# Mutating a nanobody against thioredoxin

The target is thioredoxin from Eubacteriales: MSAITITEENFTQKTKGSIPLLVDFWAPWCGYCRAIAPAVEQLAQDYESRIIVGKINIDEQMKIAEKYQIMTIPTLILFKDGNASQPLVAPKNRSQIETWLKEQGVQLD

The starting nanobody, numbered sequentially along its chain: QVQLVESGGGVVQPGRSLRLSCAASGSENGHYIMGWYRQAPGKQRELVASINSSGRPINYADSVKGRFTISRDNSKNTMYLQMNSLKPEDTAVYYCYAIDVYGYGDYYILGPKYWGQGTQVTVSS

The predicted pose of the binder on its target:
Amino acid sequence: MSAITITEENFTQKTKGSIPLLVDFWAPWCGYCRAIAPAVEQLAQDYESRIIVGKINIDEQMKIAEKYQIMTIPTLILFKDGNASQPLVAPKNRSQIETWLKEQGVQLD
Amino acid sequence: QVQLVESGGGVVQPGRSLRLSCAASGSENGHYIMGWYRQAPGKQRELVASINSSGRPINYADSVKGRFTISRDNSKNTMYLQMNSLKPEDTAVYYCYAIDVYGYGDYYILGPKYWGQGTQVTVSS
């Protein structure tokens, strides 16, 4: 399953599911965001039964970005059991994201 | 406060060219990332091209690569979009944007973002 686009229209529904939602806050002009995008996509594909991966373009979804006080990009937030995690700012690679997900209680096996 | 004013839109036939301009005023320093978004009727706004403060293009949408060229002239505080080989699917309102950012190796700290009012480009026979 590829990463999905999250907007104000589907955000609440996608955060209500029993499967955790990993959100990548990004912008198209952000080179650092593009550098981590392949790792985020691989996670979406490899862990499709364990997480849903969503992308929020901060230029288009300003209310969501403001609600979660997104002051840096790229930033990841995990939504699990109705709760937002602390942000992971500037994720370096897939392995760091996987370690962080496990710390948030996500079963990746 | 930064003000952005677009110009150069119009109605053209397929295969023709247009050049959009975006004049910035009120800027006190030149470290903005700038670019163009477009929005066709019934679609979400999409990035067309972006350019860093030194004048190096950052990104082009796949649909415009090889046809559109972004540039800027910092002495005039003006950014340009040269649009060649225009197609009906390029029809949209084109918006200039600028964002004040600070890079720290592998992330940006986000400052204020500015949008222009938009200029219409219509490609039809």

All structures and effects here come from computation, and none has been measured by experiment.

## I33S+L110V+K113Y

The binder's I33 rests on target W29, and K113 forms a salt bridge with target D59. L110 touches target W29, I58, M71 and I73, and pairs its backbone with M71. If I33S+L110V+K113Y went into the binder, would the complex be more or less stable?

Far less stable, in the prediction, with no reliable pose. Shrinking two hydrophobic side chains around W29 may be the cause. The starting design remains the reference, the best design so far, on which each step builds.

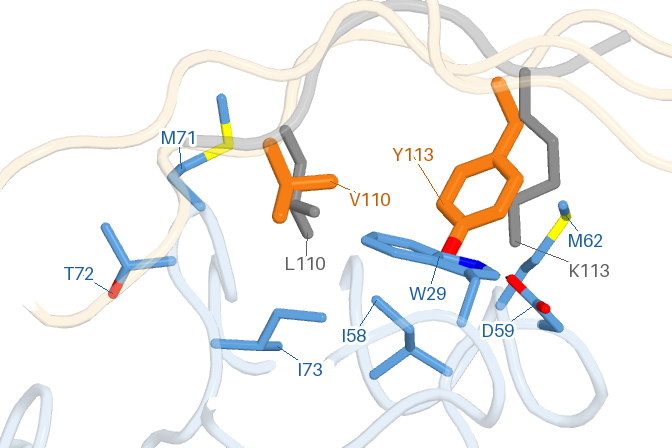
L110V and K113Y near target W29, D59 and M71, with old side chains gray, new ones orange and target residues blue. Only one of the repeated predictions is pictured each time, with dashes for its possible hydrogen bonds; the text follows the consensus of the predictions, so the two can differ.

## Y108F+I109Y

Binder Y108 lies against target W29, C30 and Y32 and makes a backbone hydrogen bond with I73, while I109 grazes target M71 and T72. What's the likely effect of Y108F+I109Y?

Likely a large loss in binding, and the binder cannot be placed with confidence. Either the missing hydroxyl at 108 or the added bulk at 109 could be responsible.

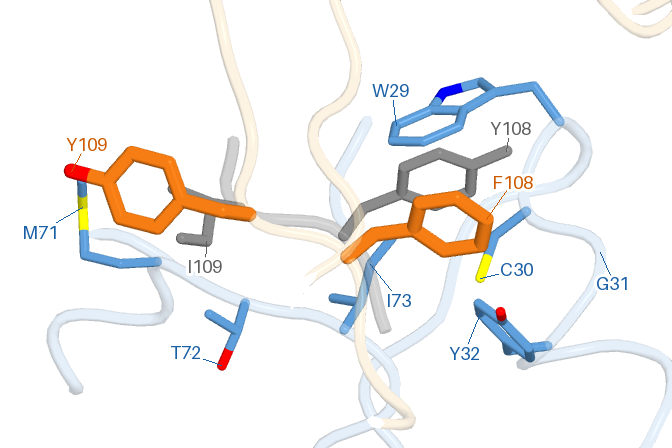
Y108F and I109Y beside target W29, Y32, M71 and T72.

## I99V+Y108P

Binder I99 and Y108 both press on target W29. Does I99V+Y108P improve binding, or is it a liability?

It's predicted to be a serious liability, leaving the pose uncertain. Proline lacks both an aromatic ring and a backbone NH, so it may disrupt the packing and the pairing with target I73.

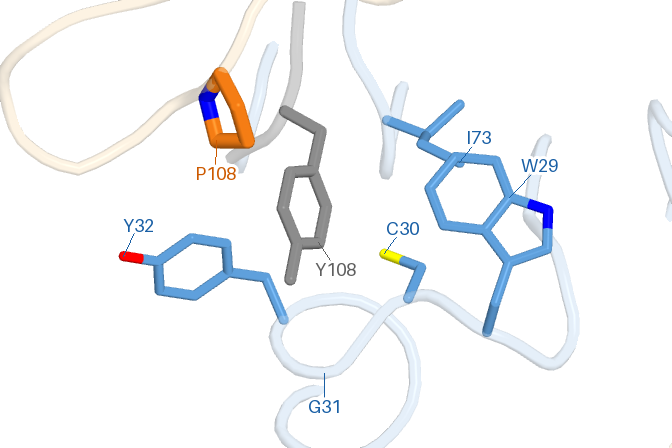
Y108P near target W29, C30, Y32 and I73.

## I58F+Y108F

Binder I58, in CDR2, only brushes target W29 and R34, whereas Y108 packs against W29, C30 and Y32. Is this binder improved by I58F+Y108F?

It appears not; predicted binding worsens sharply and no convincing pose emerges. Y108F has now fared badly with two different partners, which hints that the hydroxyl matters, though the contacts don't show why.

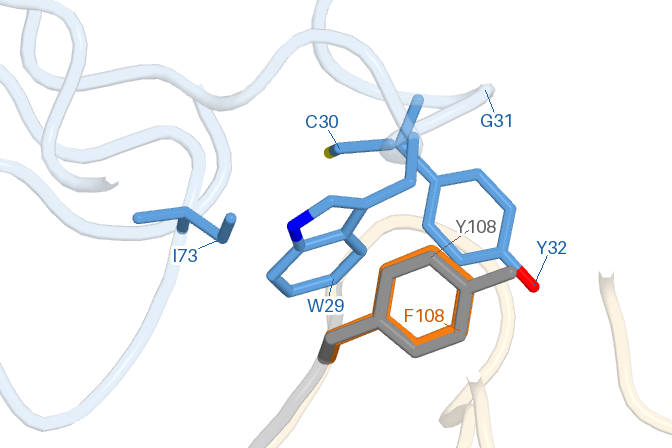
Y108F next to target W29, C30 and Y32.

## E28S+D106G+Y107A

Binder E28 has no lasting contact, D106 forms a salt bridge with target K92, and Y107 covers target T72, V89 and A90. Assume E28S+D106G+Y107A were introduced. Is binding predicted to drop?

No, it's predicted to rise, and this becomes the reference. S28 stays clear of the target, G106 skims target Y32, P74 and A90, and A107 keeps the A90 contact. Binder S50 also reaches target W29. Smaller residues may let CDR3 settle more comfortably, even without the salt bridge.

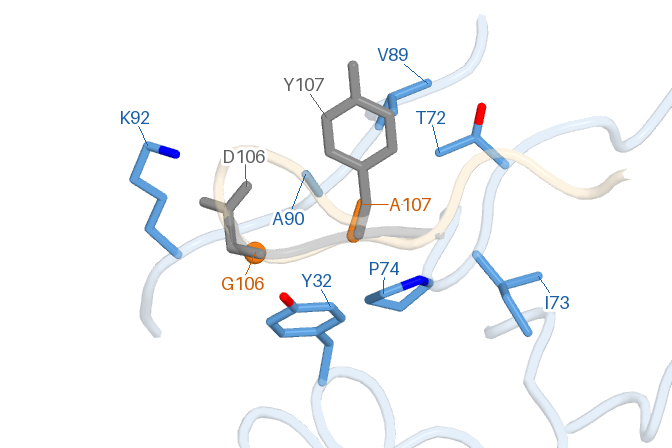
Y107A and D106G near target T72, V89, A90 and K92.

## Y97N+G105S+A107N

Binder Y97 packs against target W29 and hydrogen-bonds to it and to D59. G105 and A107 lie by target A90, the glycine only loosely. With Y97N+G105S+A107N, would the complex be more or less stable?

Much less stable, as modelled, with no dependable pose. Asparagine probably cannot match the reach of Y97, and may be too polar beside A90.

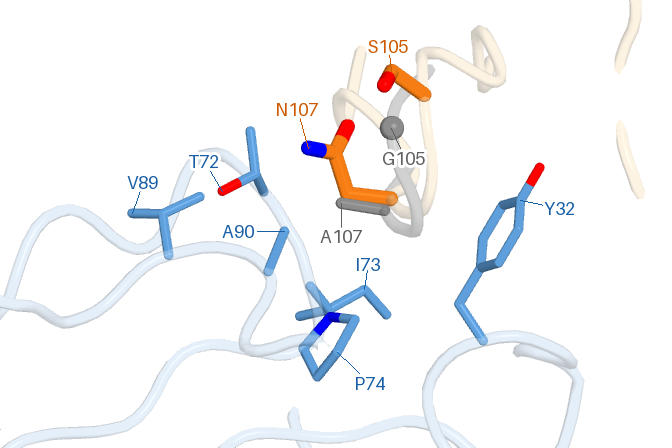
A107N and G105S near target Y32, V89 and A90.

## Y97Q+G103E+Y108P

Binder Y97 and Y108 both contact target W29, and G103 lightly touches target Y32. What's the likely effect of Y97Q+G103E+Y108P?

Likely a steep loss in binding, with the binder's position unresolved. Removing two aromatic rings from W29 at once is a plausible reason.

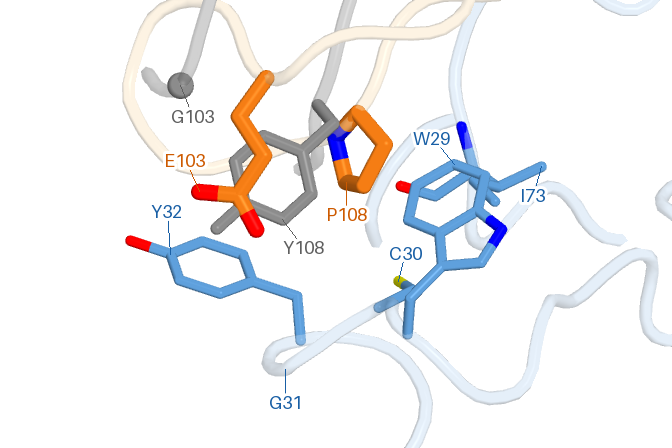
Y108P and G103E by target W29, Y32 and I73.

## I99Y+K113Y

Binder I99 sits against target W29, and K113 pairs with the charge of target D59. Does I99Y+K113Y improve binding, or is it a liability?

It improves predicted binding greatly, and both mutations enter the reference. Y99 keeps the W29 packing and adds hydrogen bonds to W29 and D59, while Y113 lies on target M62. Tyrosine seems to suit position 99 because it offers a ring to the tryptophan and a hydroxyl to the aspartate.

The framework adjusts too. Binder Y37 now bonds to the backbone of D59 and leans on M62, and L47 moves from target P28 to D59. Binder S50 leaves W29.

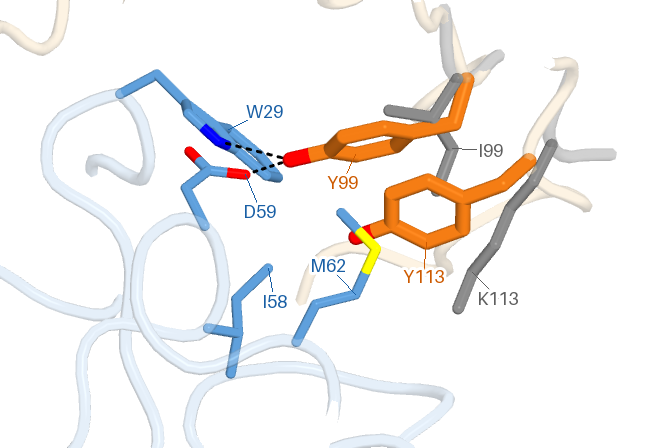
I99Y and K113Y with target W29, D59 and M62, the old binder laid onto the new pose.

## S28D+I58P

Binder S28 makes no regular contact, but I58 now rests on target P28 and W29. Is this binder improved by S28D+I58P?

It appears not; computed binding worsens. Neither new residue holds the target, and binder N59 loses its hydrogen bonds to target N57 and D59, although L110 gains a contact with target I58. Proline probably disturbs this stretch of CDR2.

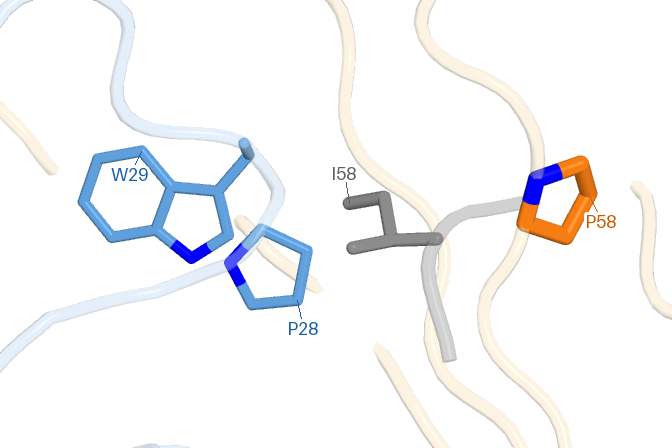
I58P beside target P28 and W29.

## Y97R+Y99F+V101E

Binder Y97 now packs against target M62, Y99 bonds to target W29 and D59, and V101 touches W29. Assume Y97R+Y99F+V101E were introduced. Is binding predicted to drop?

Yes, it's predicted to drop a long way, and no trustworthy pose is found. Phenylalanine cannot make the hydroxyl's hydrogen bonds, and the two new charges may sit poorly on hydrophobic surfaces.

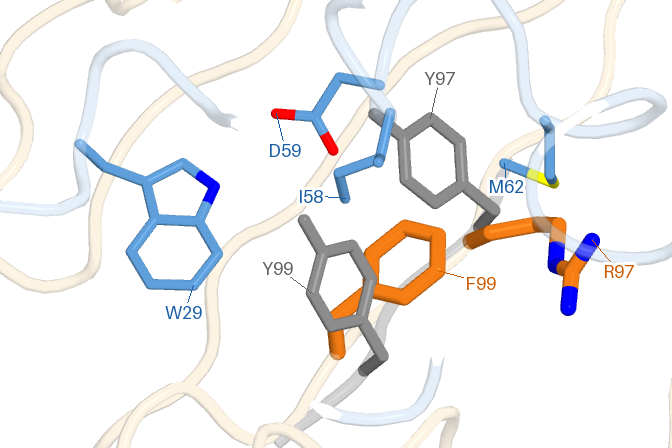
Y99F and Y97R near target W29, D59 and M62, the variant laid onto the earlier design's pose.

## A107S+Y113N

Binder A107 contacts target A90, and Y113 contacts target M62. If A107S+Y113N went in, would the complex be more or less stable?

It is expected to be far less stable, with no well-defined pose. Both mutations put a small polar group against a nonpolar partner, which likely weakens the packing.

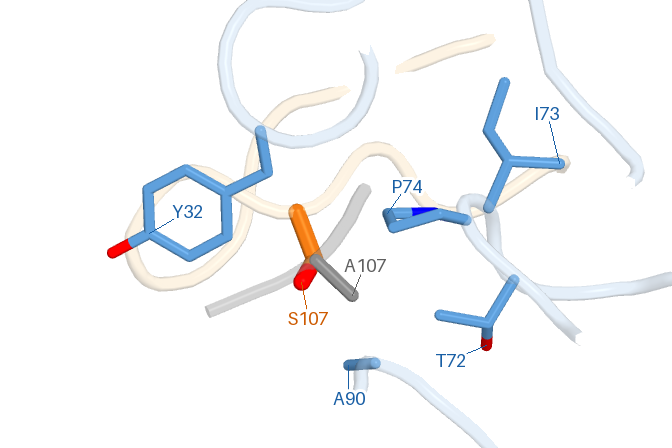
A107S near target T72, P74 and A90.

## I109R+L110I

Binder I109 grazes target M71 and T72. L110 packs against target W29, M71 and I73 and pairs with the M71 backbone. What's the likely effect of I109R+L110I?

Likely a gain in binding, so this is the new reference. R109 remains peripheral, and I110 keeps its W29 and M71 contacts, backbone bond included, while giving up I73. Binder Y37 adds hydrogen bonds to the backbone of target E60 and M62. A subtle reseating may explain the gain, but neither mutation can be credited alone.

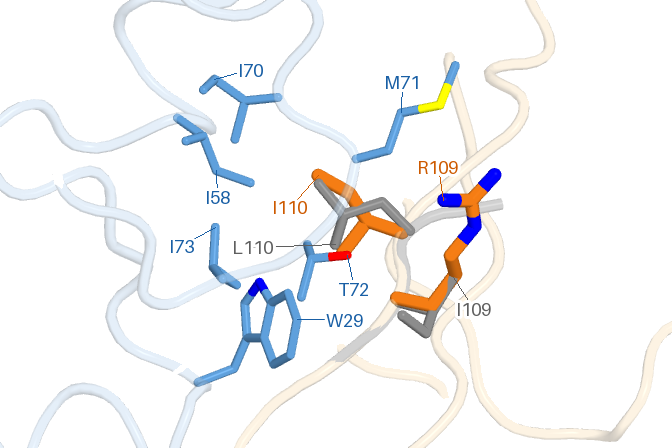
L110I and I109R beside target W29, M71, T72 and I73.

## I33W+A107I

Binder I33 touches target W29, and A107 touches target A90. Does I33W+A107I improve binding, or is it a liability?

It's a major liability in the model. W33 still meets W29, and I107 reaches target Y32 as well as A90. However, binder Y99 loses its packing and hydrogen bond with W29, and binder I58 leaves target P28. The bulky tryptophan may crowd out a more useful neighbor.

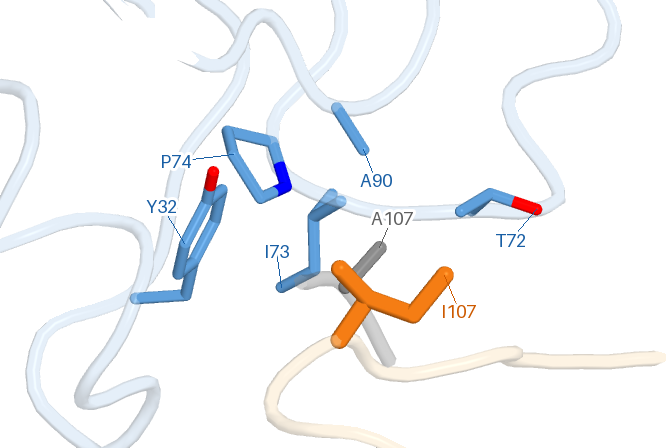
A107I near target Y32 and A90.

## I33T+G106E+Y108T

Binder I33 and Y108 flank target W29, while G106 skims target Y32, P74 and A90. Is this binder improved by I33T+G106E+Y108T?

It appears not; predicted binding falls heavily and the pose is in doubt. Two small threonines probably leave W29 poorly covered.

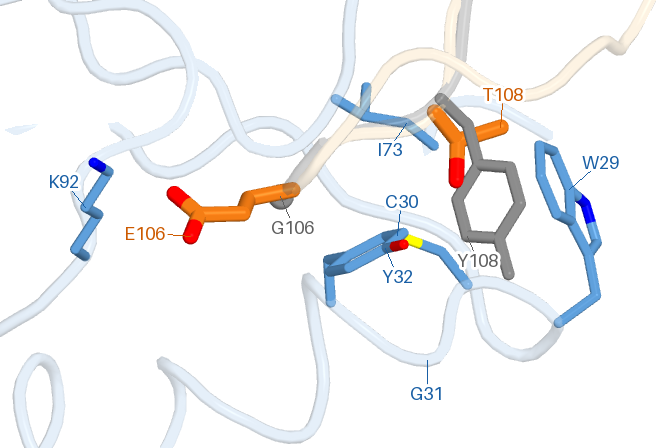
Y108T and G106E near target W29, Y32 and K92.

## G106L+Y108D

Binder G106 makes only glancing contacts, while Y108 holds target W29, C30, Y32 and I73. Assume G106L+Y108D were introduced. Is binding predicted to drop?

Yes, a large drop is predicted. The binder adopts a different pose in which neither new residue keeps contact with the target. Aspartate seems ill-suited to the largely nonpolar site that the tyrosine fills.

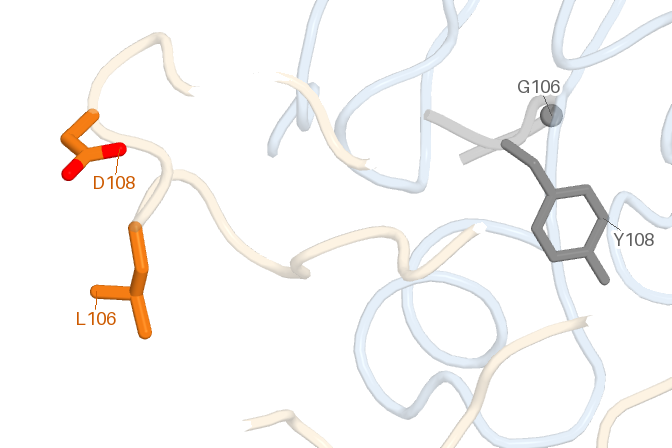
Y108D and G106L, the old binder laid onto the new pose, with no target residue close enough to draw.

## S54V+G55N+P57I

Binder S54, G55 and P57, all in CDR2, have no persistent contact with the target. Would S54V+G55N+P57I make the complex more or less stable?

Far less stable, by prediction. I57 lands on target P28 and W29, with binder N52 and, faintly, N55 also touching W29. But binder I58 loses both those partners, and Y37 loses its bond to target M62. Replacing glycine and proline may reshape the loop unfavorably.

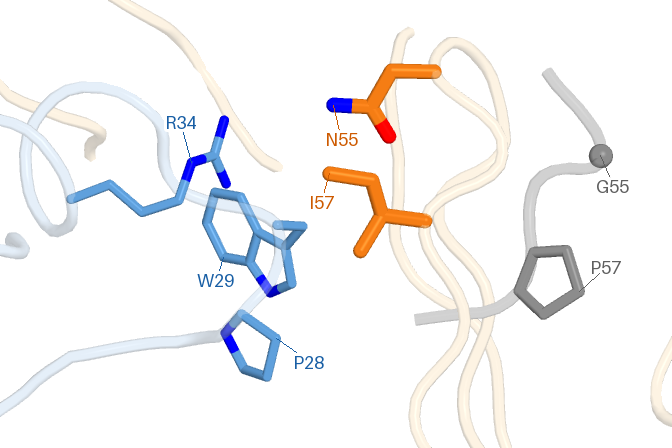
P57I and G55N near target P28, W29 and R34, the old binder laid onto the new pose.

## I33T+Y108A

Binder I33 rests on target W29, and Y108 spans target W29, C30 and Y32. What's the likely effect of I33T+Y108A?

Likely a large loss in binding. A108 touches W29 and keeps the backbone bond to target I73, but cannot reach C30 or Y32. T33 merely brushes target D59, and binder I58 and A107 release target P28 and A90, respectively. Backbone pairing apparently cannot make up for the missing packing.

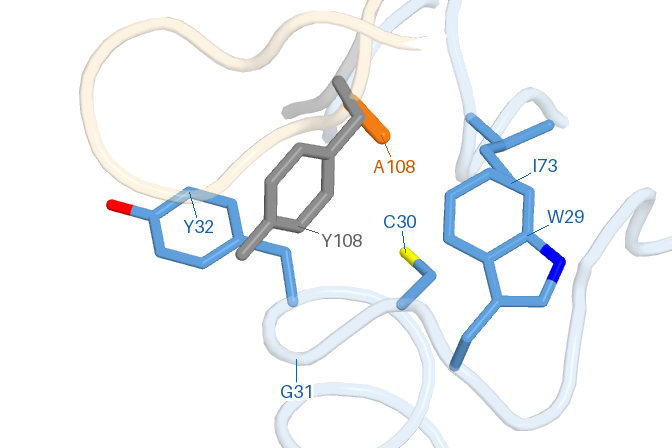
Y108A with target W29, C30, Y32 and I73.

## S50Q+Y113I

Binder S50 scarcely reaches target D59, and Y113 lies on target M62. Does S50Q+Y113I improve binding, or is it a liability?

Neither; it's predicted to be about neutral, and the reference stands. I113 still packs against M62, suggesting that a ring is not essential there. Q50 bonds to D59, and binder Q44 and N59 bond to target E8 and E60, respectively. These gains may be offset as N59 releases D59 and binder Y37 loses its bonds to E60 and M62.

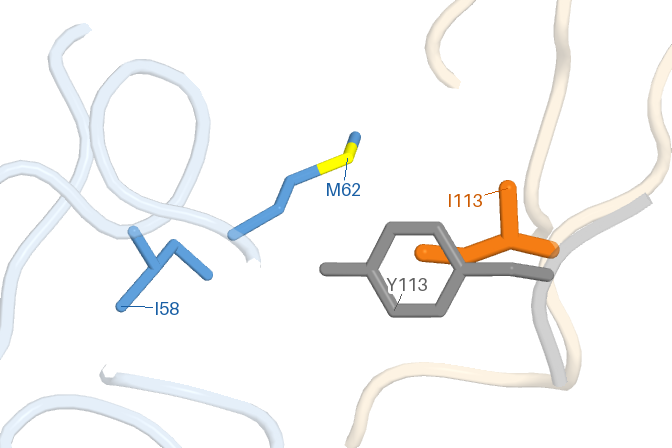
Y113I beside target I58 and M62.

## I33S+N52G+Y104L

Binder I33 contacts target W29, while N52 and Y104 have no stable partner. Is this binder improved by I33S+N52G+Y104L?

It appears not; modelled binding worsens. S33 still touches W29, and G52 and L104 stay off the target. Binder P57 replaces I58 on target P28 and W29, and Y37 loses its bond to target M62. The smaller residues may let CDR2 slip.

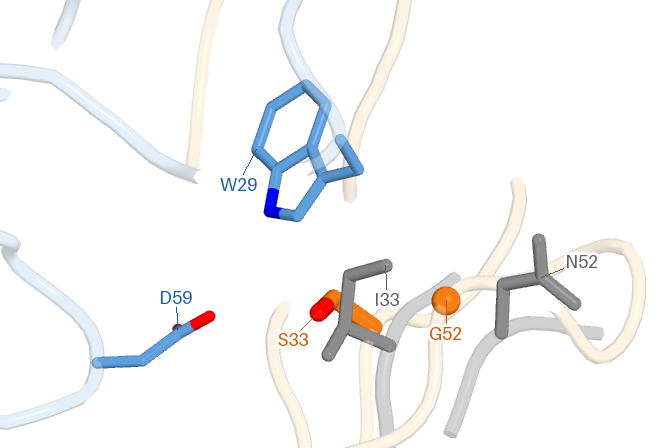
I33S and N52G near target W29 and D59.

## The resulting design

The best design carries E28S+I99Y+D106G+Y107A+I109R+L110I+K113Y. It has a confidently modelled interface and is predicted to bind far better than the start.

Its sequence is: QVQLVESGGGVVQPGRSLRLSCAASGSSNGHYIMGWYRQAPGKQRELVASINSSGRPINYADSVKGRFTISRDNSKNTMYLQMNSLKPEDTAVYYCYAYDVYGYGGAYRIGPYYWGQGTQVTVSS

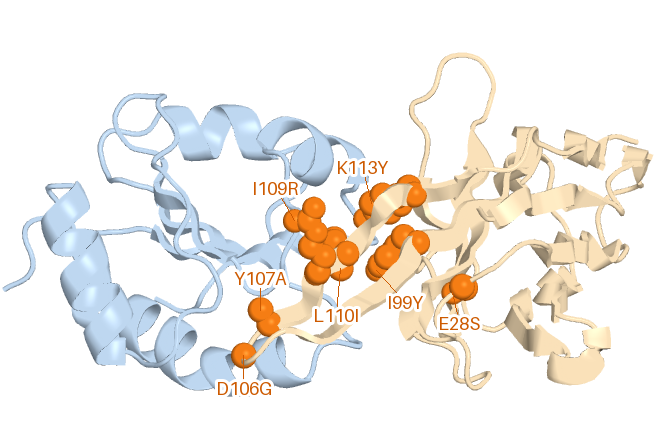
The final complex, with the target pale blue, the binder pale orange and side chains that differ from the start as orange spheres.

## What this thioredoxin wants from a binder

The predictions favor surrounding target W29 with hydrophobic and aromatic side chains, here binder I33, I58, Y99, V101, Y108 and I110. Tyrosine is favored at 99, where it also bonds to target D59, and at 108, where it covers target C30 and Y32. The backbones of binder 108 and 110 pair with target I73 and M71.

A second patch centers on target M62, met by binder Y37, Y97, Y113 and W115. Position 113 seems to accept tyrosine or isoleucine. Nearby, binder Y37 and N59 supply hydrogen bonds along target residues 57 to 62. Glycine at binder 106 and alanine at 107 are favored beside target A90, and neither starting salt bridge appears necessary.

The predictions argue against replacing binder Y108 or I33, putting polar residues at 107 or short polar ones at 113, and reshaping CDR2 so that binder I58 leaves the target. Because every step combines mutations, these preferences are inferences from recurring patterns.